The target is the CRISPR system Cms protein Csm2, from Clostridia.

Target sequence: MIGAIKSINLKKNKGVIILLNSGIRDKSNEAKIKQYEFDQRSLVRNLRFNDLCDRFADIDVEFNAQPNSRKVEIITRVFENESSKFFRLNVLALNKDKYDEFCEHAESYANRLKLGEVTTSMIRRIYSRIMSAQNVTDVKMLRPHFAYLSGRNEDKYILRGFMALLDDLVRSMEIDNKKHLNNFKQFMEAIVAYRKYVGDDK

Starting binder sequence: MSEKEKAYDYVDKILEKMSKLGAKSPETFRLSLEAKNEIFRIVEKYIDKGNYAKLRKLVMEVFEDFEKLVKEVEERLQ

Predicted structure:
């Protein structure tokens, strides 16, 4: 099964994985979001608990559940979310050959944000400031705000991963590159649009 | 609500007021970016130390200086 890290409780050395396909369209019961608890015993020998809790990247996990349980038996693999990876490689220089793939990743990532309880309201706090930016320097000056939002939301790992993605994209932008600025704004517009599309954000 | 969460809520209220004032023109927007970044540095320095009274005082001082600058810009744009 493939899931995302939803939360980690460092005091109890426990965490929650959310099943990524639990909100798939055409399911009869969209309220069936499946969550699985894990602890230090759920990790393979080479995987440390800190590899999951101190990262600011969008992390997905491959895991097995215990029989008839919402408990993780074992996390076998940890990897970067495929949509997040696509955005890091492609957003600033997005060509039209990849536009359909971009839209598929934007919808997939918006579903991830929904499962992580990242609402349109949370996204709009930074979205309006990004849209008001007139140049790359204005956008780079927003990086402390991404850090602030991550610091304020220590237990919201999907939100922190989104802020880390924004920071990486903005850090990679070239000064005076209007194409980078416009493509970054288009990326943000797509995330907001698909976040509304994939469901209620209450 | 913890005292830490109350301090964050105070900061968020100030940031929202700054966003409204900064939306008035391109110049006030850039002033708001600079002022907010000073607030984020204050939060980084004091939030985990538990010195919430000093945090609130310094944040308010930044806001008051920003508000004064916005008024000066508005007067020039008349």
């Amino acid at each position: 099964m493939i899931g995302a890290i939803k939360s980690i409780n460092l005091k109890k050395n426990k965490g929650v994985i959310i099943l990524l396909n639990s909100g798939i369209r055409d399911k009869s019961n969209e309220a069936k979001i499946k969550q699985y608890e894990f602890d230090q015993r759920s990790l393979v020998r080479n995987l440390r608990f800190n590899d999951l809790c101190d990262r600011f990247a969008d992390i997905d996990v491959e895991f097995n559940a215990q029989p008839n349980s919402r408990k993780v038996e074992i996390i076998t693999r940890v990897f970067e979310n495929e949509s997040s990876k696509f955005f890091r490689l492609n957003v600033l220089a997005l060509n039209k050959d990849k536009y359909d793939e971009f839209c598929e990743h934007a919808e997939s990532y918006a579903n991830r944000l929904k499962l992580g309880e990242v609402t349109t309201s949370m996204i709009r706090r930074i979205y309006s400031r990004i849209m008001s930016a007139q140049n790359v320097t204005d956008v780079k000056m927003l990086r402390p705000h991404f850090a602030y939002l991550s610091g304020r939301n220590e237990d919201k790992y999907i939100l922190r991963g989104f802020m880390a993605l924004l920071d990486d994209l903005v850090r990679s932008m070239e000064i005076d590159n209007k194409k980078h600025l416009n493509n970054f704004k288009q990326f943000m517009e797509a995330i907001v649009a698909y976040r509304k599309y994939v469901g209620d954000d209450k | 609500m913890s005292e830490k969460e109350k301090a964050y809520d105070y900061v968020d209220k100030i940031l929202e007021k700054m966003s409204k004032l900064g939306a008035k023109s391109p110049e006030t927007f850039r002033l708001s970016l600079e002022a907010k970044n000073e607030i984020f540095r204050i939060v980084e320095k004091y939030i985990d130390k538990g010195n919430y009274a000093k945090l609130r005082k310094l944040v308010m001082e930044v806001f008051e200086d920003f508000e004064k600058l916005v008024k000066e810009v508005e007067e020039r744009l008349q």

Every structure here is computed, and every statement about binding rests on a prediction of the interface rather than a measurement.

Does K4L, which replaces a lysine on the binder's first helix that forms a salt bridge with target E154, weaken or strengthen binding? It weakens it, by prediction, so the starting binder remains the parent sequence. The variant has no dependable placement on the target. Leucine cannot pair with a carboxylate, so the lost salt bridge is a likely cause.

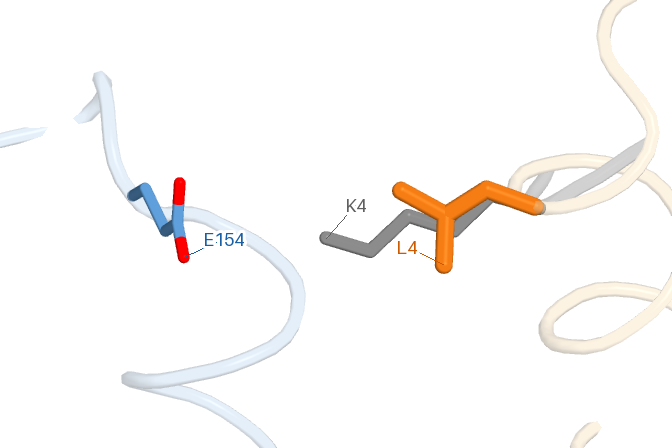
K4L beside target E154, with the old side chain gray, the new one orange and target residues blue. Only one of the repeated predictions is pictured each time, with dashes for its possible hydrogen bonds; the text goes by what most predictions agree on, which may be fewer bonds.

On the binder's second helix, N37 hydrogen-bonds to the backbone of target M141 and rests against P144. Is N37H an upgrade or a downgrade? A large predicted downgrade, and it is dropped. How this design would dock is unclear. Histidine can also form hydrogen bonds, but its bulkier ring may not fit where the small amide reaches the target's backbone.

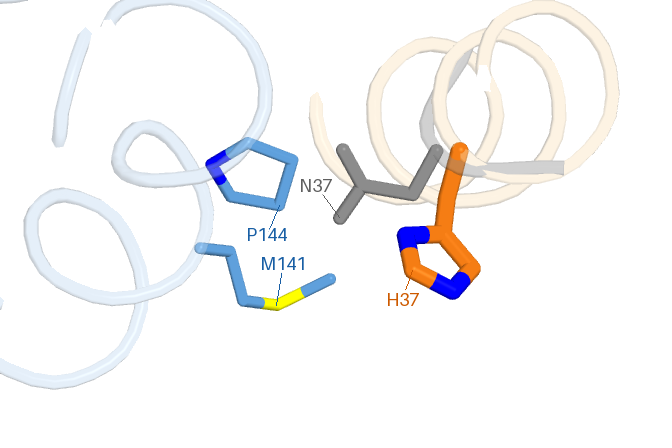
N37H with target M141 and P144.

Can I order F40L without worrying about losing binding, given that the second helix's F40 lies against target P144, H145 and Y148? No, binding is expected to drop sharply, and F40 stays. No reliable complex emerges. Leucine is still hydrophobic, which suggests that this patch of target rings needs the size or flat face of phenylalanine.

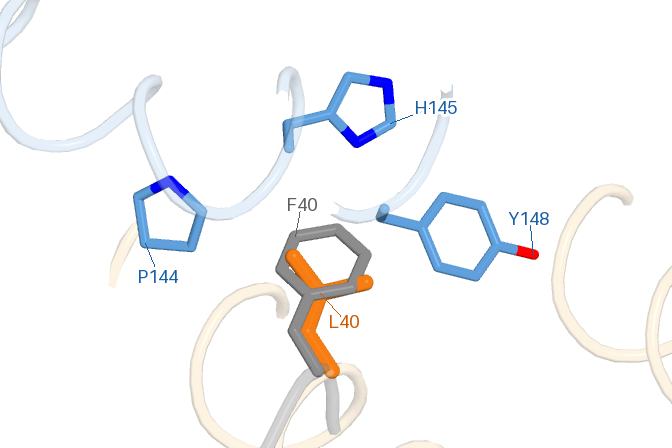
F40L with target P144, H145 and Y148.

Y8, on the binder's first helix, leans on target Y148 and R152. Does Y8L weaken or strengthen binding? It greatly weakens predicted binding, so the parent sequence stands. The new contacts cannot be read with confidence. An aromatic ring can lie against both a tyrosine and an arginine's flat charged group, and leucine probably makes a poor stand-in.

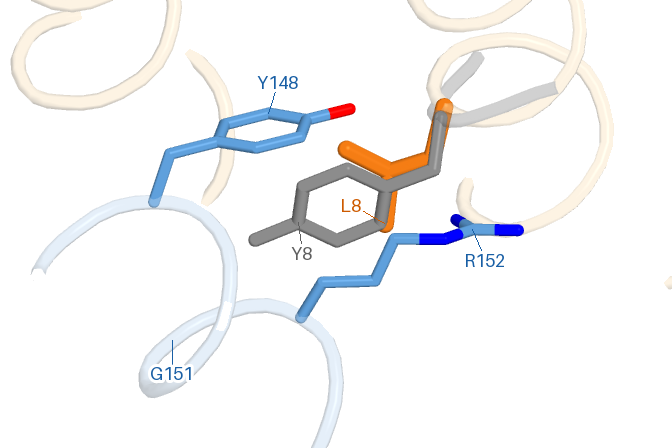
Y8L overlaid on the parent's pose, with target Y148, G151 and R152.

Along the binder's second helix, R30 forms a salt bridge with target D138, L33 nestles against D138 and M141, and K36 sits near the like-charged R129. Is the combination of R30D, L33F and K36H an upgrade or a downgrade? A downgrade in the prediction, and none is kept. The binder docks elsewhere: D30 pairs with target R55, F33 meets L52 and V78, and H36 grazes V44 and the stretch from I75 to V78. Placing a negative charge opposite D138 may disfavor the original site, though the substitutions cannot be judged separately.

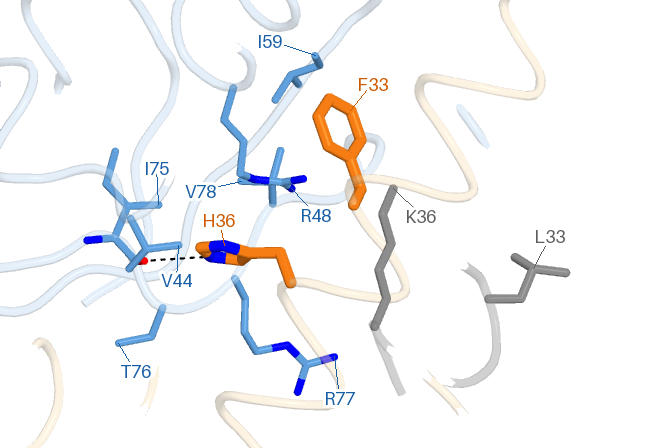
L33F and K36H with target V44, R48, I59 and I75 to V78, the parent binder overlaid on the variant's pose.

Can I safely order L15F, which enlarges a first-helix leucine in contact with target Y148? No, predicted binding falls steeply, and L15 is retained. The design finds no convincing position on the target. The larger ring may crowd a space already shared with binder Y8, V11, F40 and V43, which also touch that tyrosine.

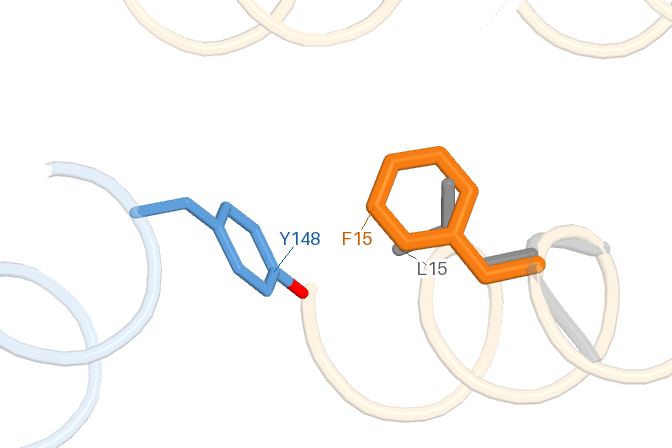
L15F overlaid on the parent's pose, with target Y148.

Does E34H, at a second-helix glutamate that only brushes target M141, weaken or strengthen binding? It weakens computed binding and is set aside. H34 makes fuller contact with M141, so the contacts do not explain the loss. More contact need not mean a better design.

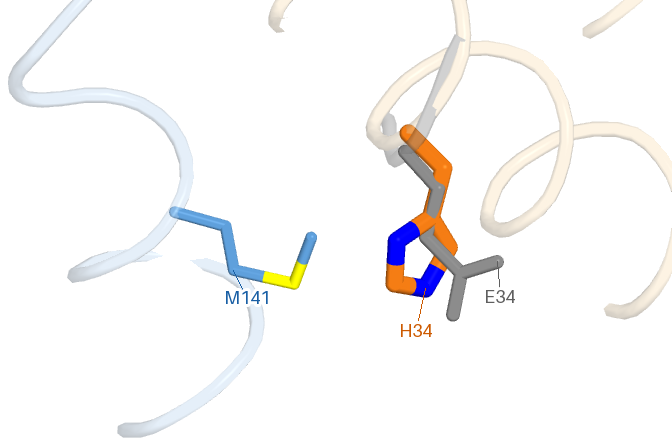
E34H with target M141.

Binder Y8, L15 and F40 all touch target Y148, with Y8 also reaching R152 and F40 reaching P144 and H145. Is a design with Y8Q, L15V and F40A an upgrade or a downgrade? A major predicted downgrade, leaving the parent sequence unchanged. Its docking is too uncertain to describe. Shrinking all three side chains probably dismantles the hydrophobic cradle around Y148, although each one's share is unknown.

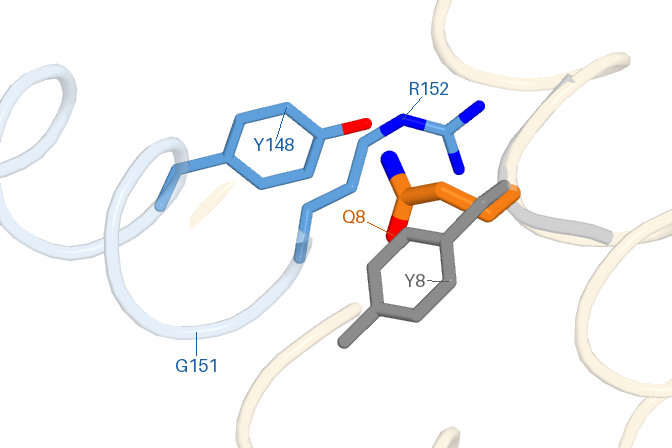
Y8Q overlaid on the parent's pose, with target Y148, G151 and R152.

L58 sits on the binder's third helix and has no consistent contact with the target. Can I order L58E without risking binding? No, a large drop is predicted, and L58 stays. No trustworthy pose results, and no lost target contact accounts for that. The leucine may help hold the binder's helices together, a job a charged glutamate would do poorly.

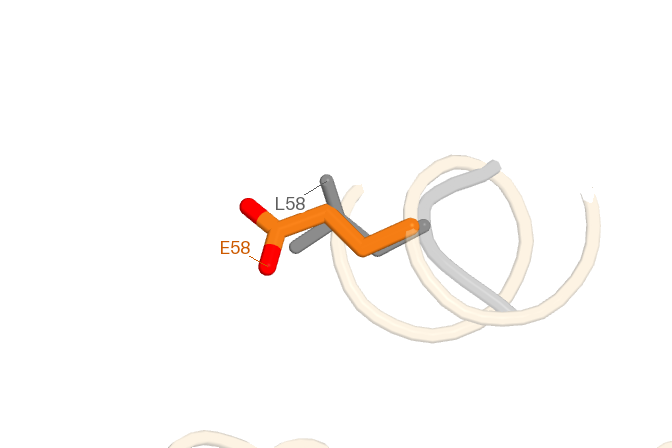
L58E, with no target residue near enough to be drawn.

On the binder's first helix, E5 skims target R152, while D12 forms a salt bridge with R152 and a hydrogen bond to Y148. On the second, F29 rests on target S132 and A133. Do E5D, D12Q and F29Q together weaken or strengthen binding? They weaken it severely in the prediction and are discarded. The binding arrangement is unresolved. Losing the charge of D12 or the ring of F29 could each be costly, but this design cannot distinguish them.

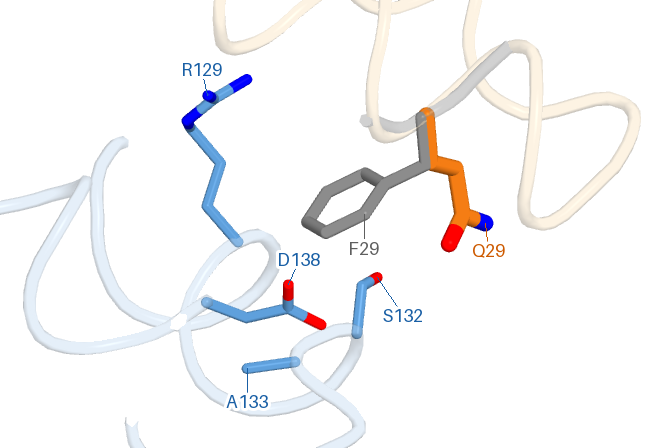
F29Q overlaid on the parent's pose, with target R129, S132, A133 and D138.

Is F29Y, which adds a hydroxyl to the binder ring lying on target S132 and A133, an upgrade or a downgrade? A large predicted upgrade, and this design becomes the parent sequence. Y29 keeps those contacts, reaches target D138 and hydrogen-bonds to the backbone of R129. Tyrosine probably suits this partly polar surface because it preserves the ring's packing while adding a polar anchor.

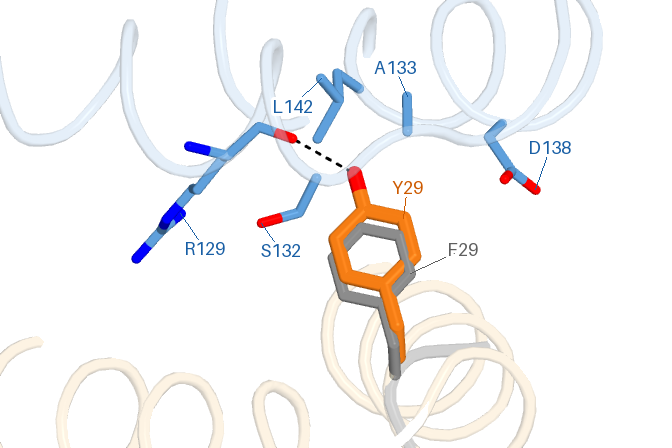
F29Y with target R129, S132, A133, D138 and L142.

In the new parent sequence, Y8 lies against target Y148 and R152 and has a backbone hydrogen bond with R152. Binder N37 bonds to the backbone of target M141 and touches P144, and V43 on the second helix meets Y148. Can I order Y8F, N37H and V43S together without losing binding? No, binding is expected to fall a long way, and all three are dropped. The model cannot place this design with confidence. N37H was damaging alone and may be enough to explain this, so little can be concluded about Y8F or V43S.

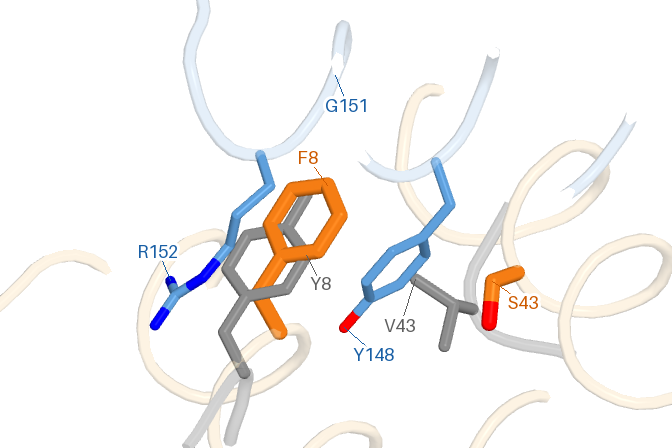
Y8F and V43S with target Y148, G151 and R152.

Binder D12 engages target Y148 and R152, E34 now rests against M141, and N37 bonds to the M141 backbone beside P144. Do D12Q, E34H and N37F together weaken or strengthen binding? They weaken predicted binding greatly, so the F29Y design remains the parent sequence. No well-defined complex appears. D12Q removes a charge, E34H fared poorly alone, and N37F again puts a ring in place of the small amide, so any of them could contribute.

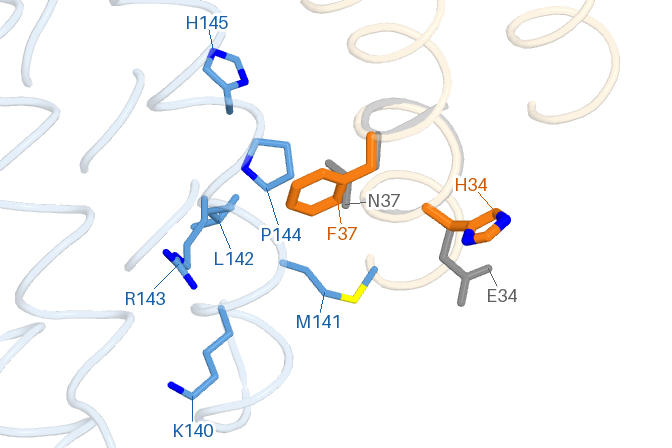
N37F and E34H overlaid on the parent's pose, with target K140 to H145.

On the binder's first helix, S19 lightly touches target R129 and G22 has no regular partner, while the second helix's L33 sits against target D138, M141 and L142. Is the combination of S19D, G22Q and L33N an upgrade or a downgrade? A large upgrade by prediction, and all three join F29Y in the parent sequence.

The binder shifts: D19 forms a salt bridge with target R125, N33 hydrogen-bonds to R129 and S132, and Q22 has no lasting target contact. Binder Y8 gains a backbone hydrogen bond with target Y148 and contact with G151, and N37 bonds to R129. Y29 gives up its bond to the R129 backbone and its contacts with A133 and D138, and now bonds to the S128 backbone. A carboxylate and an amide plausibly suit this arginine-rich stretch, but no single substitution can take the credit.

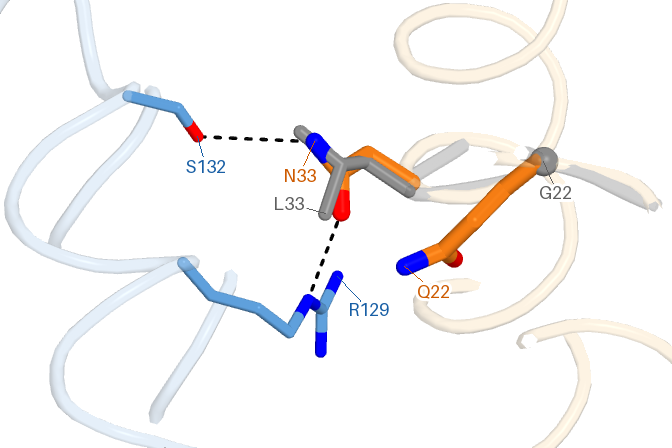
L33N and G22Q with target R129 and S132, the parent binder overlaid on the variant's pose.

Binder D9, on the first helix, forms a salt bridge with target R152, N33 bonds to R129 and S132, and L69 on the third helix has no steady target partner. Can I order D9N, N33L and L69A together without worrying about binding? No, predicted binding drops, and the parent sequence is kept.

The pose moves again. N9 holds target R152 by a hydrogen bond instead, and L33 returns to D138, M141 and L142. Binder E5 pairs with target R152, P26 touches Q134, and Y29 regains the R129 backbone, but Y8 and N37 lose their recently gained contacts. This fits a role for N33 in setting the favored pose, though D9N or L69A could also be responsible.

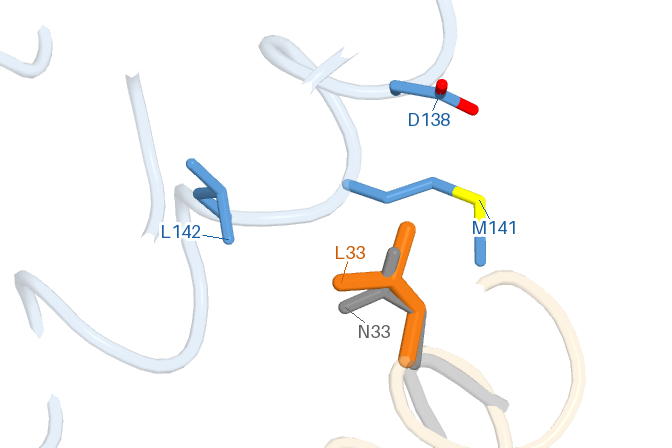
N33L with target D138, M141 and L142, the parent binder overlaid on the variant's pose.

The best design overall carries S19D, G22Q, F29Y and L33N. Its interface is modelled with confidence, and it is predicted to bind far better than the starting binder.

Final binder sequence: MSEKEKAYDYVDKILEKMDKLQAKSPETYRLSNEAKNEIFRIVEKYIDKGNYAKLRKLVMEVFEDFEKLVKEVEERLQ

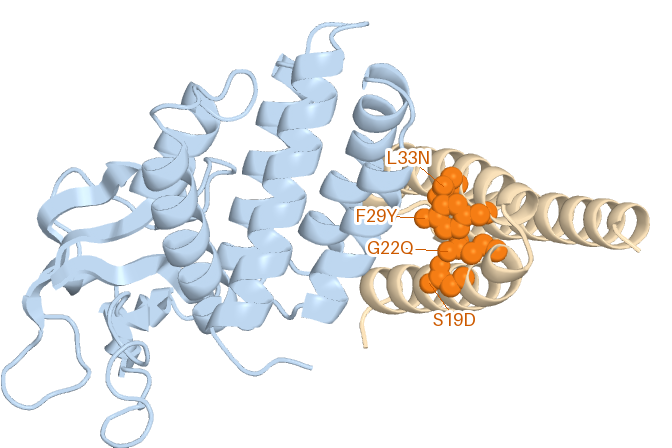
The whole final complex, with the target pale blue, the binder pale orange and the side chains that differ from the start as orange spheres.

The predictions favor a binder that wraps target Y148 in close-fitting hydrophobic side chains: aromatic Y8 and F40, leucine at 15, and V11 and V43 alongside, with F40 also covering target P144 and H145. Around this center they favor complementary charges, with binder K4 facing target E154, D9 and D12 facing R152, and D19 facing R125. Along the target's S128 to S132 stretch they favor hydrogen-bonding groups, namely tyrosine at binder position 29 and small amides at 33 and 37. Support for D9, D12, D19 and N33 comes only from combined substitutions.

The predictions argue against trading the rings at binder positions 8 and 40 for leucine, enlarging L15, placing a ring at 37 or histidine at 34, and making K4 hydrophobic. They also disfavor a negative charge at L58, even though it lies away from the target.